# Designing a minibinder against a Thermoplasmata exosome protein

The surface covered by the binder is a stretch of β-strands and their adjoining loops, with a short helix at one edge. It belongs to an exosome protein from Thermoplasmata, and the binder is a helical miniprotein of 65 residues.

Target sequence: MKLIHNIIVSIFEKKPDNLDIIYDILHYLLPVDFDKEKIDLSHEEVDGLTGDKIHIIKLKTTKNKHNNLLLSNVFNNLSMEDKKLIMEQRESRLNSEGYFFLRLDKDNLFRKKFVLTDGGNCFHFKIKLAAYPATQEQFMNVLERLFIEMGCSLEK

Starting binder: MEELLELLEDKLLDMAFSNPGTDPKKIFKEVIKFVKEIDPDAAEEVEKFIKIVAKIRRESREYYR

Backbone model:
């Protein structure tokens, strides 16, 4: 049964030299041929306050196999302490629309170290849970099943 | 001015994806007011940038902790 409708991973970058690093990390998280698998990868630019461009990169996955692979790679690489923190904070990380959020520190992830953060210098993960009916109770039930599938157990 | 704008840009970008502690509207207003006293043309650009940040932040909302 599908537990995730889609995942959007979003990153801001001001340094164009770091763009290749960002793309390498996205392929590390989702190790498939993006063109062959038709992965939605976008690159937008906005003007900064000093005239420089700010790059916005977004990776969107919608198929169950890609959603599961991406999220399992994240959870398999997180420390046990950060996994426990995510589970403890599950109510605050789930909004009323069924989106579940987490953030990985960008500087650490450039070094392939997965560190949970609350800061905005991050790889931002927005995860749409697949619940029927679409109620807060069912969103939480789906999230708890997702934790179990990721090898996490909820302790009281 | 340019150094101030670089610092503001970094702070505002951080606010786009950070876990929010409080409603940012008061902070945005204070930033615009502060810049306007120094350089009204720069304040217009700061306000435009803040609108972009606010839009991204609304799409990334989770409950406050």
């Amino acid at each position: 049964m599908k537990l995730i409708h889609n995942i959007i991973v979003s990153i801001f970058e001001k340094k164009p030299d770091n763009l290749d690093i960002i793309y390498d990390i996205l392929h590390y998280l989702l190790p498939v041929d993006f063109d062959k698998e038709k992965i939605d990868l976008s690159h937008e630019e906005v003007d900064g306050l000093t005239g420089d461009k700010i790059h916005i990169i977004k990776l969107k996955t919608t198929k169950n196999k890609h959603n599961n692979l991406l999220l399992s790679n994240v959870f398999n690489n997180l420390s046990m302490e950060d996994k426990k923190l995510i589970m403890e904070q599950r109510e605050s990380r789930l909004n009323s629309e069924g989106y579940f959020f987490l953030r990985l520190d960008k500087d650490n992830l450039f070094r392939k170290k997965f560190v949970l953060t609350d800061g905005g210098n991050c790889f931002h993960f927005k995860i749409k849970l697949a619940a029927y009916p679409a109620t807060q109770e069912q969103f939480m039930n789906v999230l708890e099943r997702l934790f179990i599938e990721m090898g996490c157990s909820l302790e009281k | 001015m340019e150094e101030l704008l670089e610092l503001l840009e970094d702070k505002l970008l951080d606010m786009a994806f950070s876990n929010p502690g409080t409603d940012p509207k008061k902070i945005f207003k204070e930033v615009i007011k502060f810049v306007k006293e120094i350089d009204p043309d720069a304040a217009e650009e700061v306000e435009k940038f803040i609108k972009i940040v606010a839009k991204i932040r609304r799409e990334s909302r989770e409950y406050y902790r």

All structures and binding outcomes here are computational estimates, and none has been measured. Each variant is built on the template, the best design up to that point, and compared with it. Changed residues belong to the binder, and the partners they touch belong to the target.

## The Leu49 patch and the Asn95 loop

The first variant combines L8I and K25E. Binder Leu8 grazes target Leu49, while Lys25 has no steady partner. The pair comes out level in the prediction, so the template stays. Ile8 sits more firmly against Leu49 and Glu25 remains outside the interface, which suggests that a little extra contact here matters little.

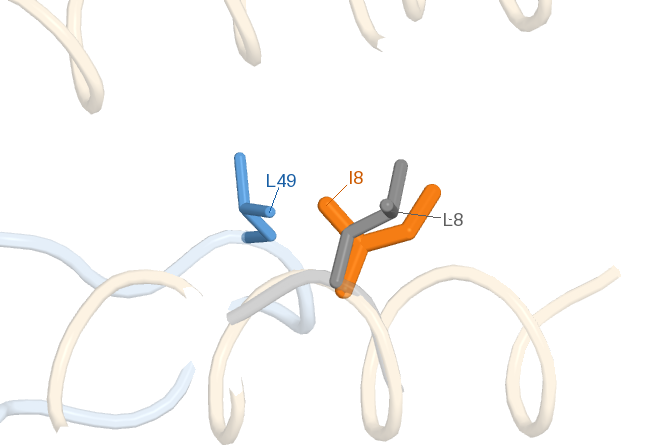
L8I beside target Leu49, with the old side chain in gray, the new one in orange and target residues in blue. The close-ups each come from a single predicted structure, whose polar contacts are dashed; the description keeps to bonds found in a majority of the models.

F49A and Y63L alter two separate contacts. Binder Phe49, in the third helix, rests on target Leu49 and Ile54, and Tyr63, in the tail, lies against Asn95. The calculation strongly disfavors this variant, and it is dropped. No reliable pose emerges, so there are no new contacts to read. Alanine may leave the hydrophobic patch uncovered, but the leucine could also be responsible.

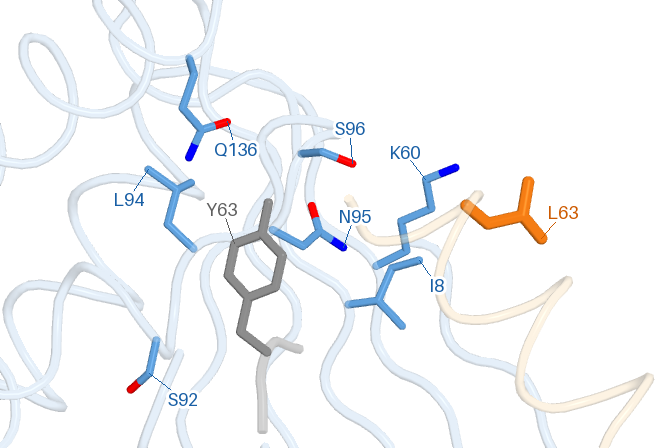
Y63L laid onto the template's pose, near target Ser92, Leu94 and Asn95.

Next come I52L, at a third-helix residue with no steady contact, and Y63P, which again replaces the tyrosine on Asn95. The variant outperforms the template in silico, and both changes are kept. Leu52 reaches target Val46, while Pro63 touches Phe101 as well as Asn95. Proline restricts the backbone and may steady the tail, though the two contributions cannot be separated.

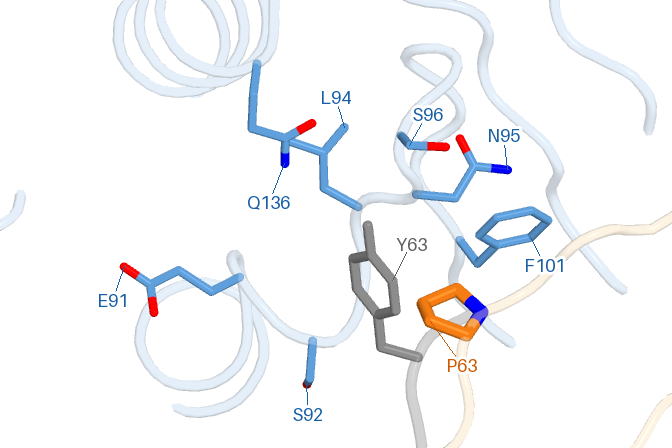
Y63P with target Ser92, Leu94, Asn95 and Phe101.

## The strands around Arg103 and Phe12

E59Y and E62R replace two acids. Binder Glu59 hydrogen-bonds through its backbone to target Lys126, and Glu62 lies on Phe101 and forms a salt bridge with Arg103. This design comes out far behind in the prediction and is set aside. Tyr59 keeps the backbone bond and adds contact with target Ile8. Arg62 finds a salt bridge with Asp118 but sits close to Arg93 and Arg103, so charge repulsion is a likely cost.

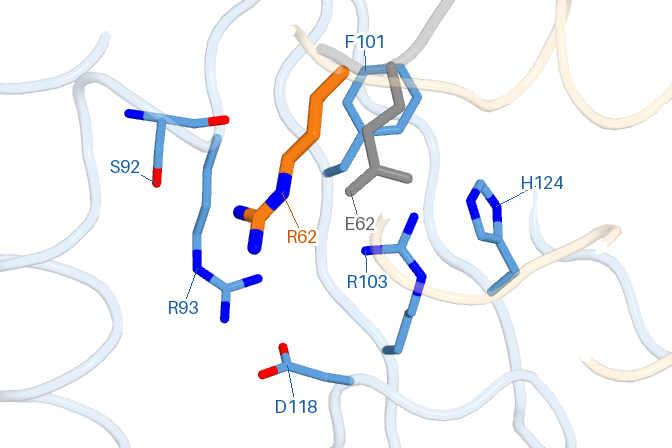
E62R among target Arg93, Phe101, Arg103 and Asp118.

In the first helix, E9R is paired with F17E. Binder Glu9 forms a salt bridge with target Lys14, hydrogen-bonds to the Leu49 backbone and touches Gly48, Leu49 and Ile54. Phe17 covers Ser10, Ile11, Phe12, Gly120 and His124, and its backbone bonds to Arg103. The variant underperforms severely in silico and is discarded. The model cannot place it with confidence. Either an arginine facing Lys14 or a partly buried acid at position 17 could be the cause.

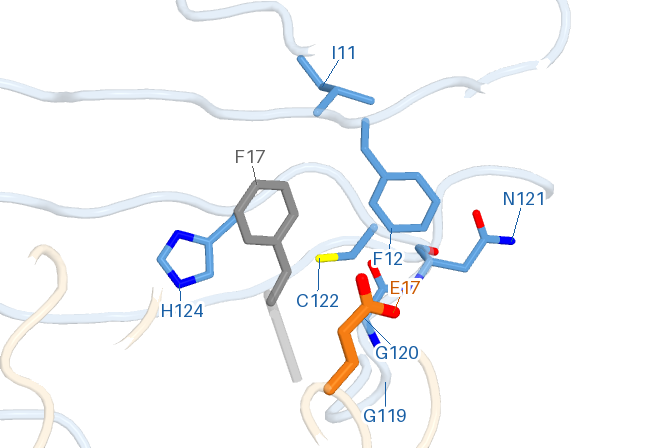
F17E laid onto the template's pose, near target Ile11, Phe12, Gly120 and His124.

S18A and S60N replace two serines. Binder Ser18 touches target Gly119 and bonds through its backbone to Arg103, while the Ser60 backbone bonds to Lys126. The calculation favors the pair, which becomes the template. Ala18 preserves both contacts, so the hydroxyl appears dispensable. Asn60 only brushes Asn95, Phe101, His124 and Lys126, and these contacts do not explain the gain.

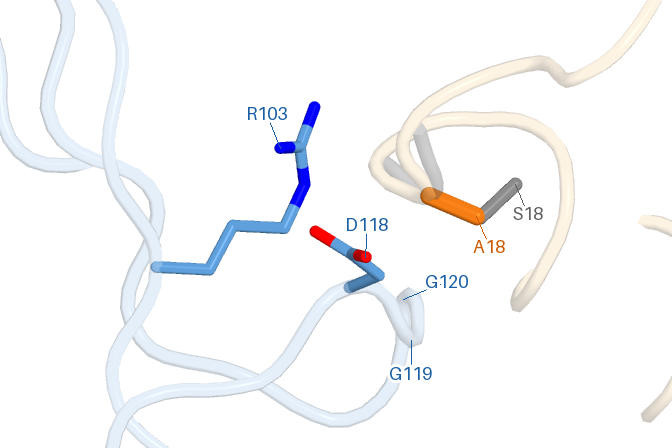
S18A with target Arg103, Asp118, Gly119 and Gly120.

With E9A and F17L, the substitutions fall on the glutamate paired with target Lys14 and the ring lying on Phe12 and His124. The result is far behind in the prediction, and neither change is kept. Ala9 touches only Leu49, without the salt bridge or hydrogen bond. Leu17 retains Phe12, Gly120 and the backbone bond but no longer reaches Ser10, Ile11 or His124. Both losses plausibly contribute.

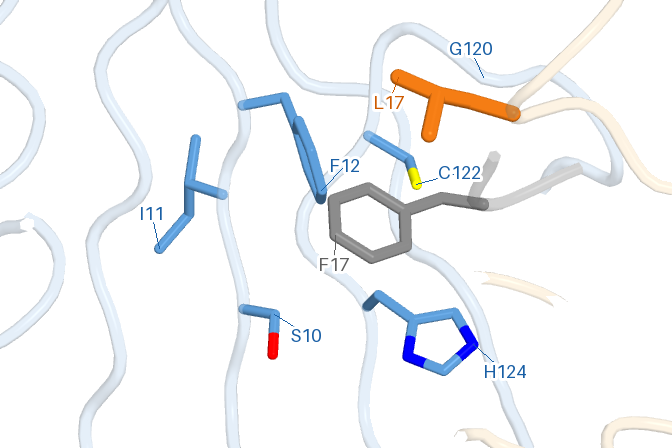
F17L with target Ser10, Ile11, Phe12, Gly120 and His124.

## The loop partners and the edges of the site

Another variant carries N19G and R61K. Binder Asn19 rests on target Asp118, with a hydrogen bond between their backbones. Arg61 forms a salt bridge with Glu97 and a backbone bond to Asn95. The variant underperforms in silico and is not adopted. Lys61 keeps the arginine's contacts and Gly19 keeps the backbone bond. Some packing on Asp118 and Gly119 disappears, but the cause is uncertain.

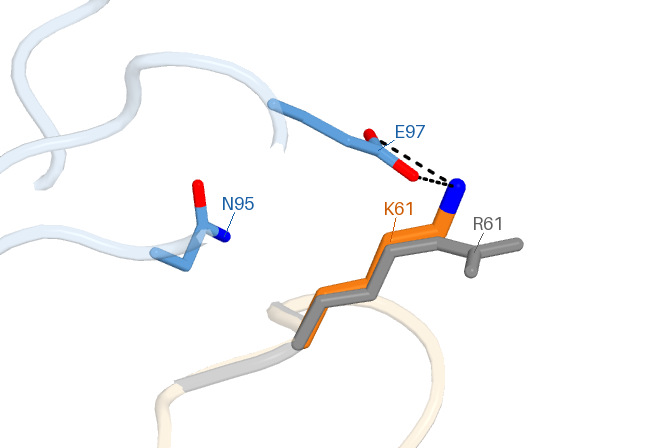
R61K beside target Asn95 and Glu97.

E2R, R61F and E62I arrive together. Binder Glu2 touches target Thr50, Arg61 pairs with Glu97, and Glu62 pairs with Arg103 while hydrogen-bonding to His124. The calculation disfavors the trio, leaving the template as it is. Arg2 still meets Thr50, but Phe61 and Ile62 make only glancing contacts. Losing both salt bridges probably outweighs anything these hydrophobic side chains offer.

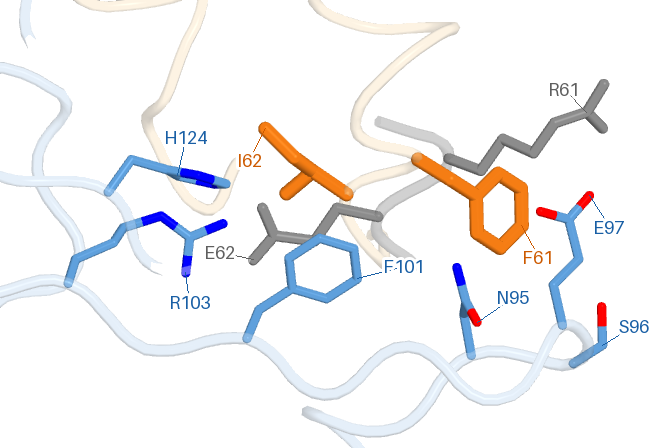
R61F and E62I with target Asn95, Glu97, Phe101 and Arg103.

L8F enlarges the binder residue grazing target Leu49, and L52I restores the starting residue at the position now touching Val46. The prediction is about even, and the template stands. Phe8 also just grazes Leu49, and Ile52 holds the Val46 contact. This hints that Pro63 supplied more of the earlier gain than Leu52, although Phe8 clouds the comparison.

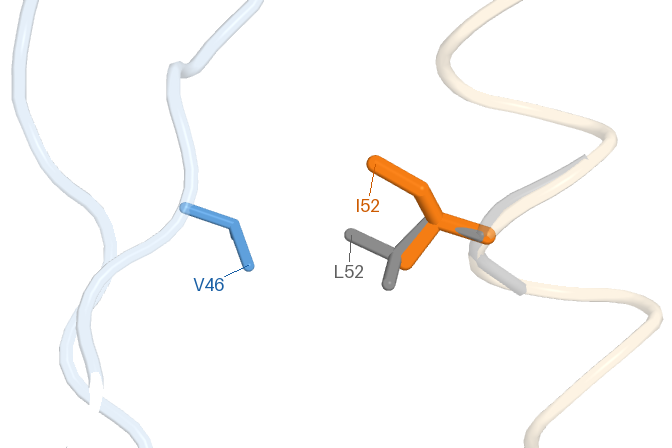
L52I beside target Val46.

L5D and N60W change two lightly engaged residues. Binder Leu5 skims target Leu49 and Thr50, and Asn60 brushes the area around Phe101 and His124. This variant comes out behind in the prediction and is left out. Asp5 remains peripheral, while Trp60 lies against Phe12 and His124 and bonds through its backbone to Lys126. Binder Leu13 loses its own contact with Phe12, so the large ring may displace the first helix. An acid near Leu49 may also be costly.

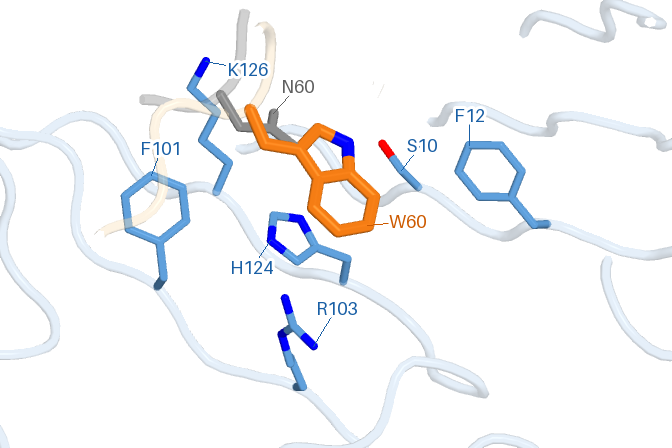
N60W with target Phe12, Phe101, His124 and Lys126.

D14E and E62Y follow. Binder Asp14 hydrogen-bonds to the backbone of target Gly120 and Asn121, and Glu62 is the partner of Arg103. The calculation disfavors this combination, so it is not retained. The longer Glu14 keeps the bond to Gly120 but not to Asn121. Tyr62 spreads over Ser92, Arg93, Asn95 and Phe101 and hydrogen-bonds to Arg103, yet that broader contact may not replace the salt bridge.

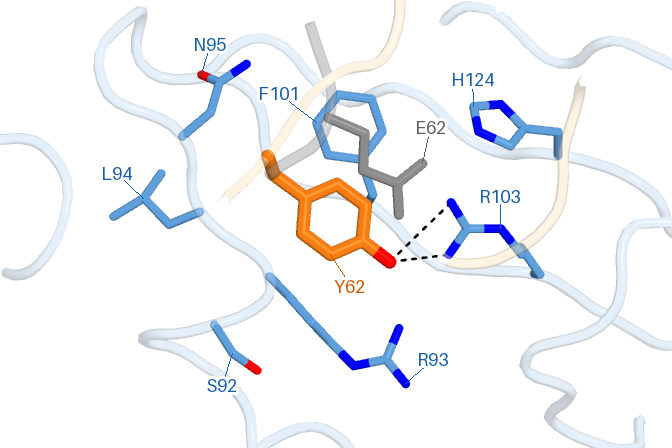
E62Y among target Ser92, Arg93, Asn95, Phe101 and Arg103.

D14H replaces the same loop-binding aspartate, this time alongside R65P. Binder Arg65 touches target Gln89 and Ser92 and forms a salt bridge with Asp118, despite lying near Arg93. The design underperforms in silico and goes no further. His14 touches Gly120 and Asn121 without hydrogen-bonding to them, and Pro65 has no steady partner. Either loss of polar contact could explain the decline.

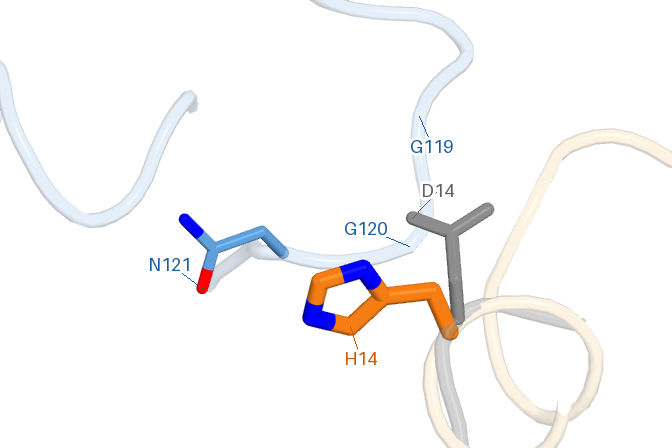
D14H beside target Gly119, Gly120 and Asn121.

## The first helix, from Lys14 to the Gly120 loop

E2K changes the binder residue on target Thr50, and E9Y changes the one linking Lys14 with the Leu49 backbone. The variant falls far behind in the prediction, and the template is unchanged. Lys2 makes only faint contact with Thr50. Tyr9 lies against Lys14, Leu49 and Ile54 but makes neither polar interaction. As with Arg9 and Ala9, the missing carboxylate is the likely problem.

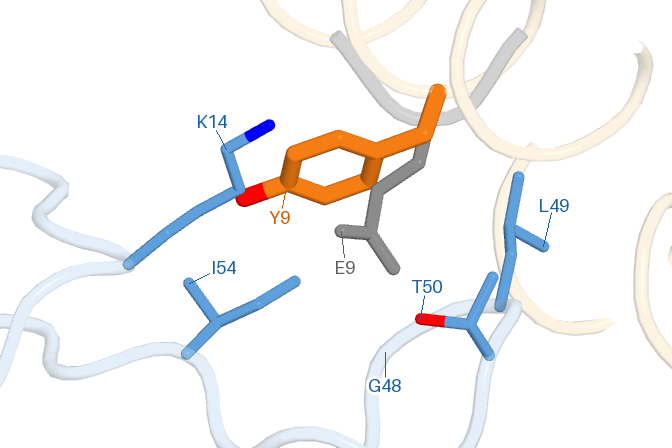
E9Y with target Lys14, Gly48, Leu49, Thr50 and Ile54.

E9D shortens that same acid, while F49L replaces the binder ring covering target Leu49 and Ile54. The calculation rates the pair about equal to the template, which stays in place. Asp9 keeps the salt bridge and hydrogen bond, and binder Leu49 still meets target Leu49. Both let go of Ile54, suggesting that the acid and some hydrophobic cover matter more than full reach.

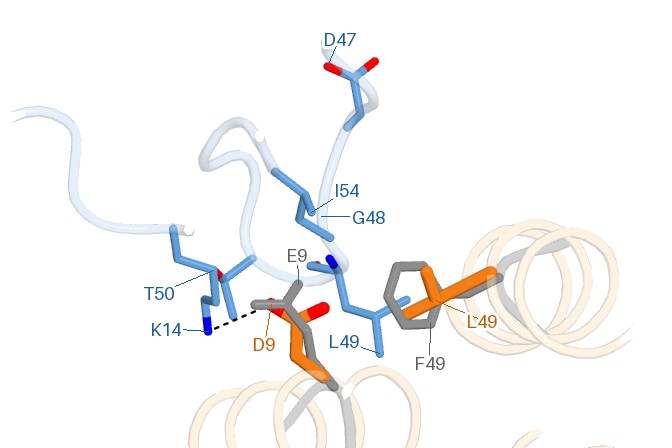
E9D and F49L with target Lys14, Gly48, Leu49 and Ile54.

F17Q, N19G and Y64P are made together. Binder Phe17 occupies the area around target Phe12 and His124, Asn19 rests on Asp118, and Tyr64 has no steady contact. The variant comes out ahead in the prediction, and all three changes are kept. Gln17 touches Phe12, Gly120, Cys122 and His124, retains the Arg103 bond and adds a hydrogen bond to the Ser10 backbone. Its neutral amide may suit this site better than glutamate's charge or leucine's shorter, nonpolar chain. Gly19 keeps its backbone bond, and Pro64, which grazes Ser92, may stiffen the tail. No single change can take the credit, and N19G also appears in a disfavored variant.

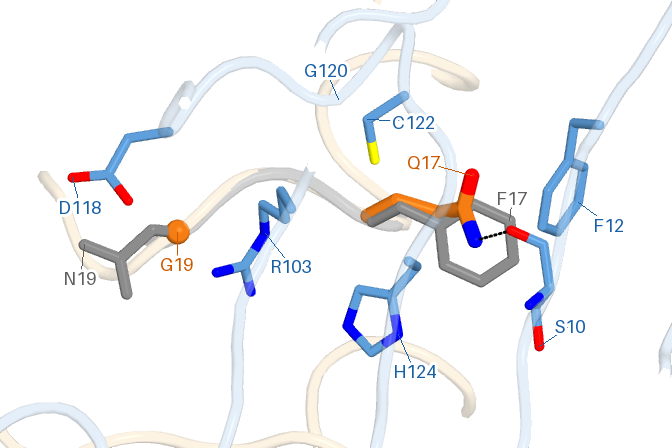
F17Q and N19G with target Ser10, Phe12, Arg103, Asp118, Gly120, Cys122 and His124.

## The resulting interface

That variant is the best design overall. It carries F17Q, S18A, N19G, I52L, S60N, Y63P and Y64P, and it far outperforms the starting binder in silico, with a confidently predicted interface.

Final binder: MEELLELLEDKLLDMAQAGPGTDPKKIFKEVIKFVKEIDPDAAEEVEKFIKLVAKIRRENREPPR

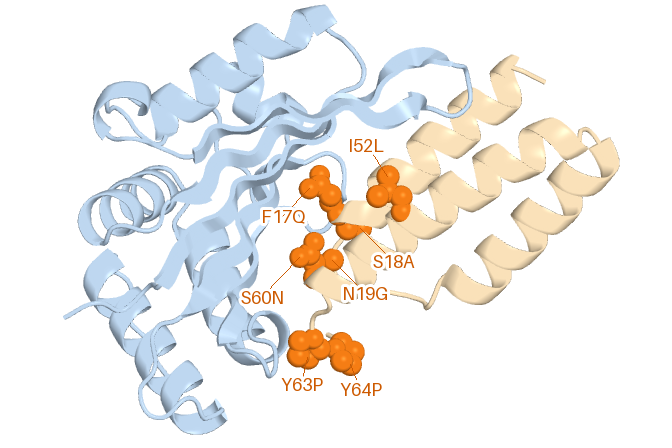
The final complex, with the target in pale blue, the binder in pale orange and side chains that differ from the start as orange spheres.

## What this target wants

The predictions favor acids at binder positions 9 and 62, facing target Lys14 and Arg103. Glutamate or aspartate serves at 9, and glutamate suits 62. Every variant that removes either charge falls behind, although each also carries another change. Aspartate is the preferred residue at binder position 14, where it bonds to the backbone of the target's Gly120 loop.

Hydrophobic cover is favored at binder position 49, using phenylalanine or leucine against target Leu49. Binder Leu13, never varied, lies on Phe12 and Ile54. Position 17 accepts phenylalanine, and the best design uses glutamine, which combines packing with a hydrogen bond to Ser10. Small residues at 18 and 19 preserve the backbone bonds to Arg103 and Asp118. In the binder's third helix and tail, the favored combination is Asn60, prolines at 63 and 64, and arginines at 61 and 65. Positions 8 and 52 tolerate the hydrophobic swaps tried.

The calculations argue against positive charge at binder positions 9 and 62, an acid at 17, alanine at 49 and tryptophan at 60, with the caveat that none is tested alone. They also caution against trading a salt bridge for a large aromatic side chain, even one that touches more of the target.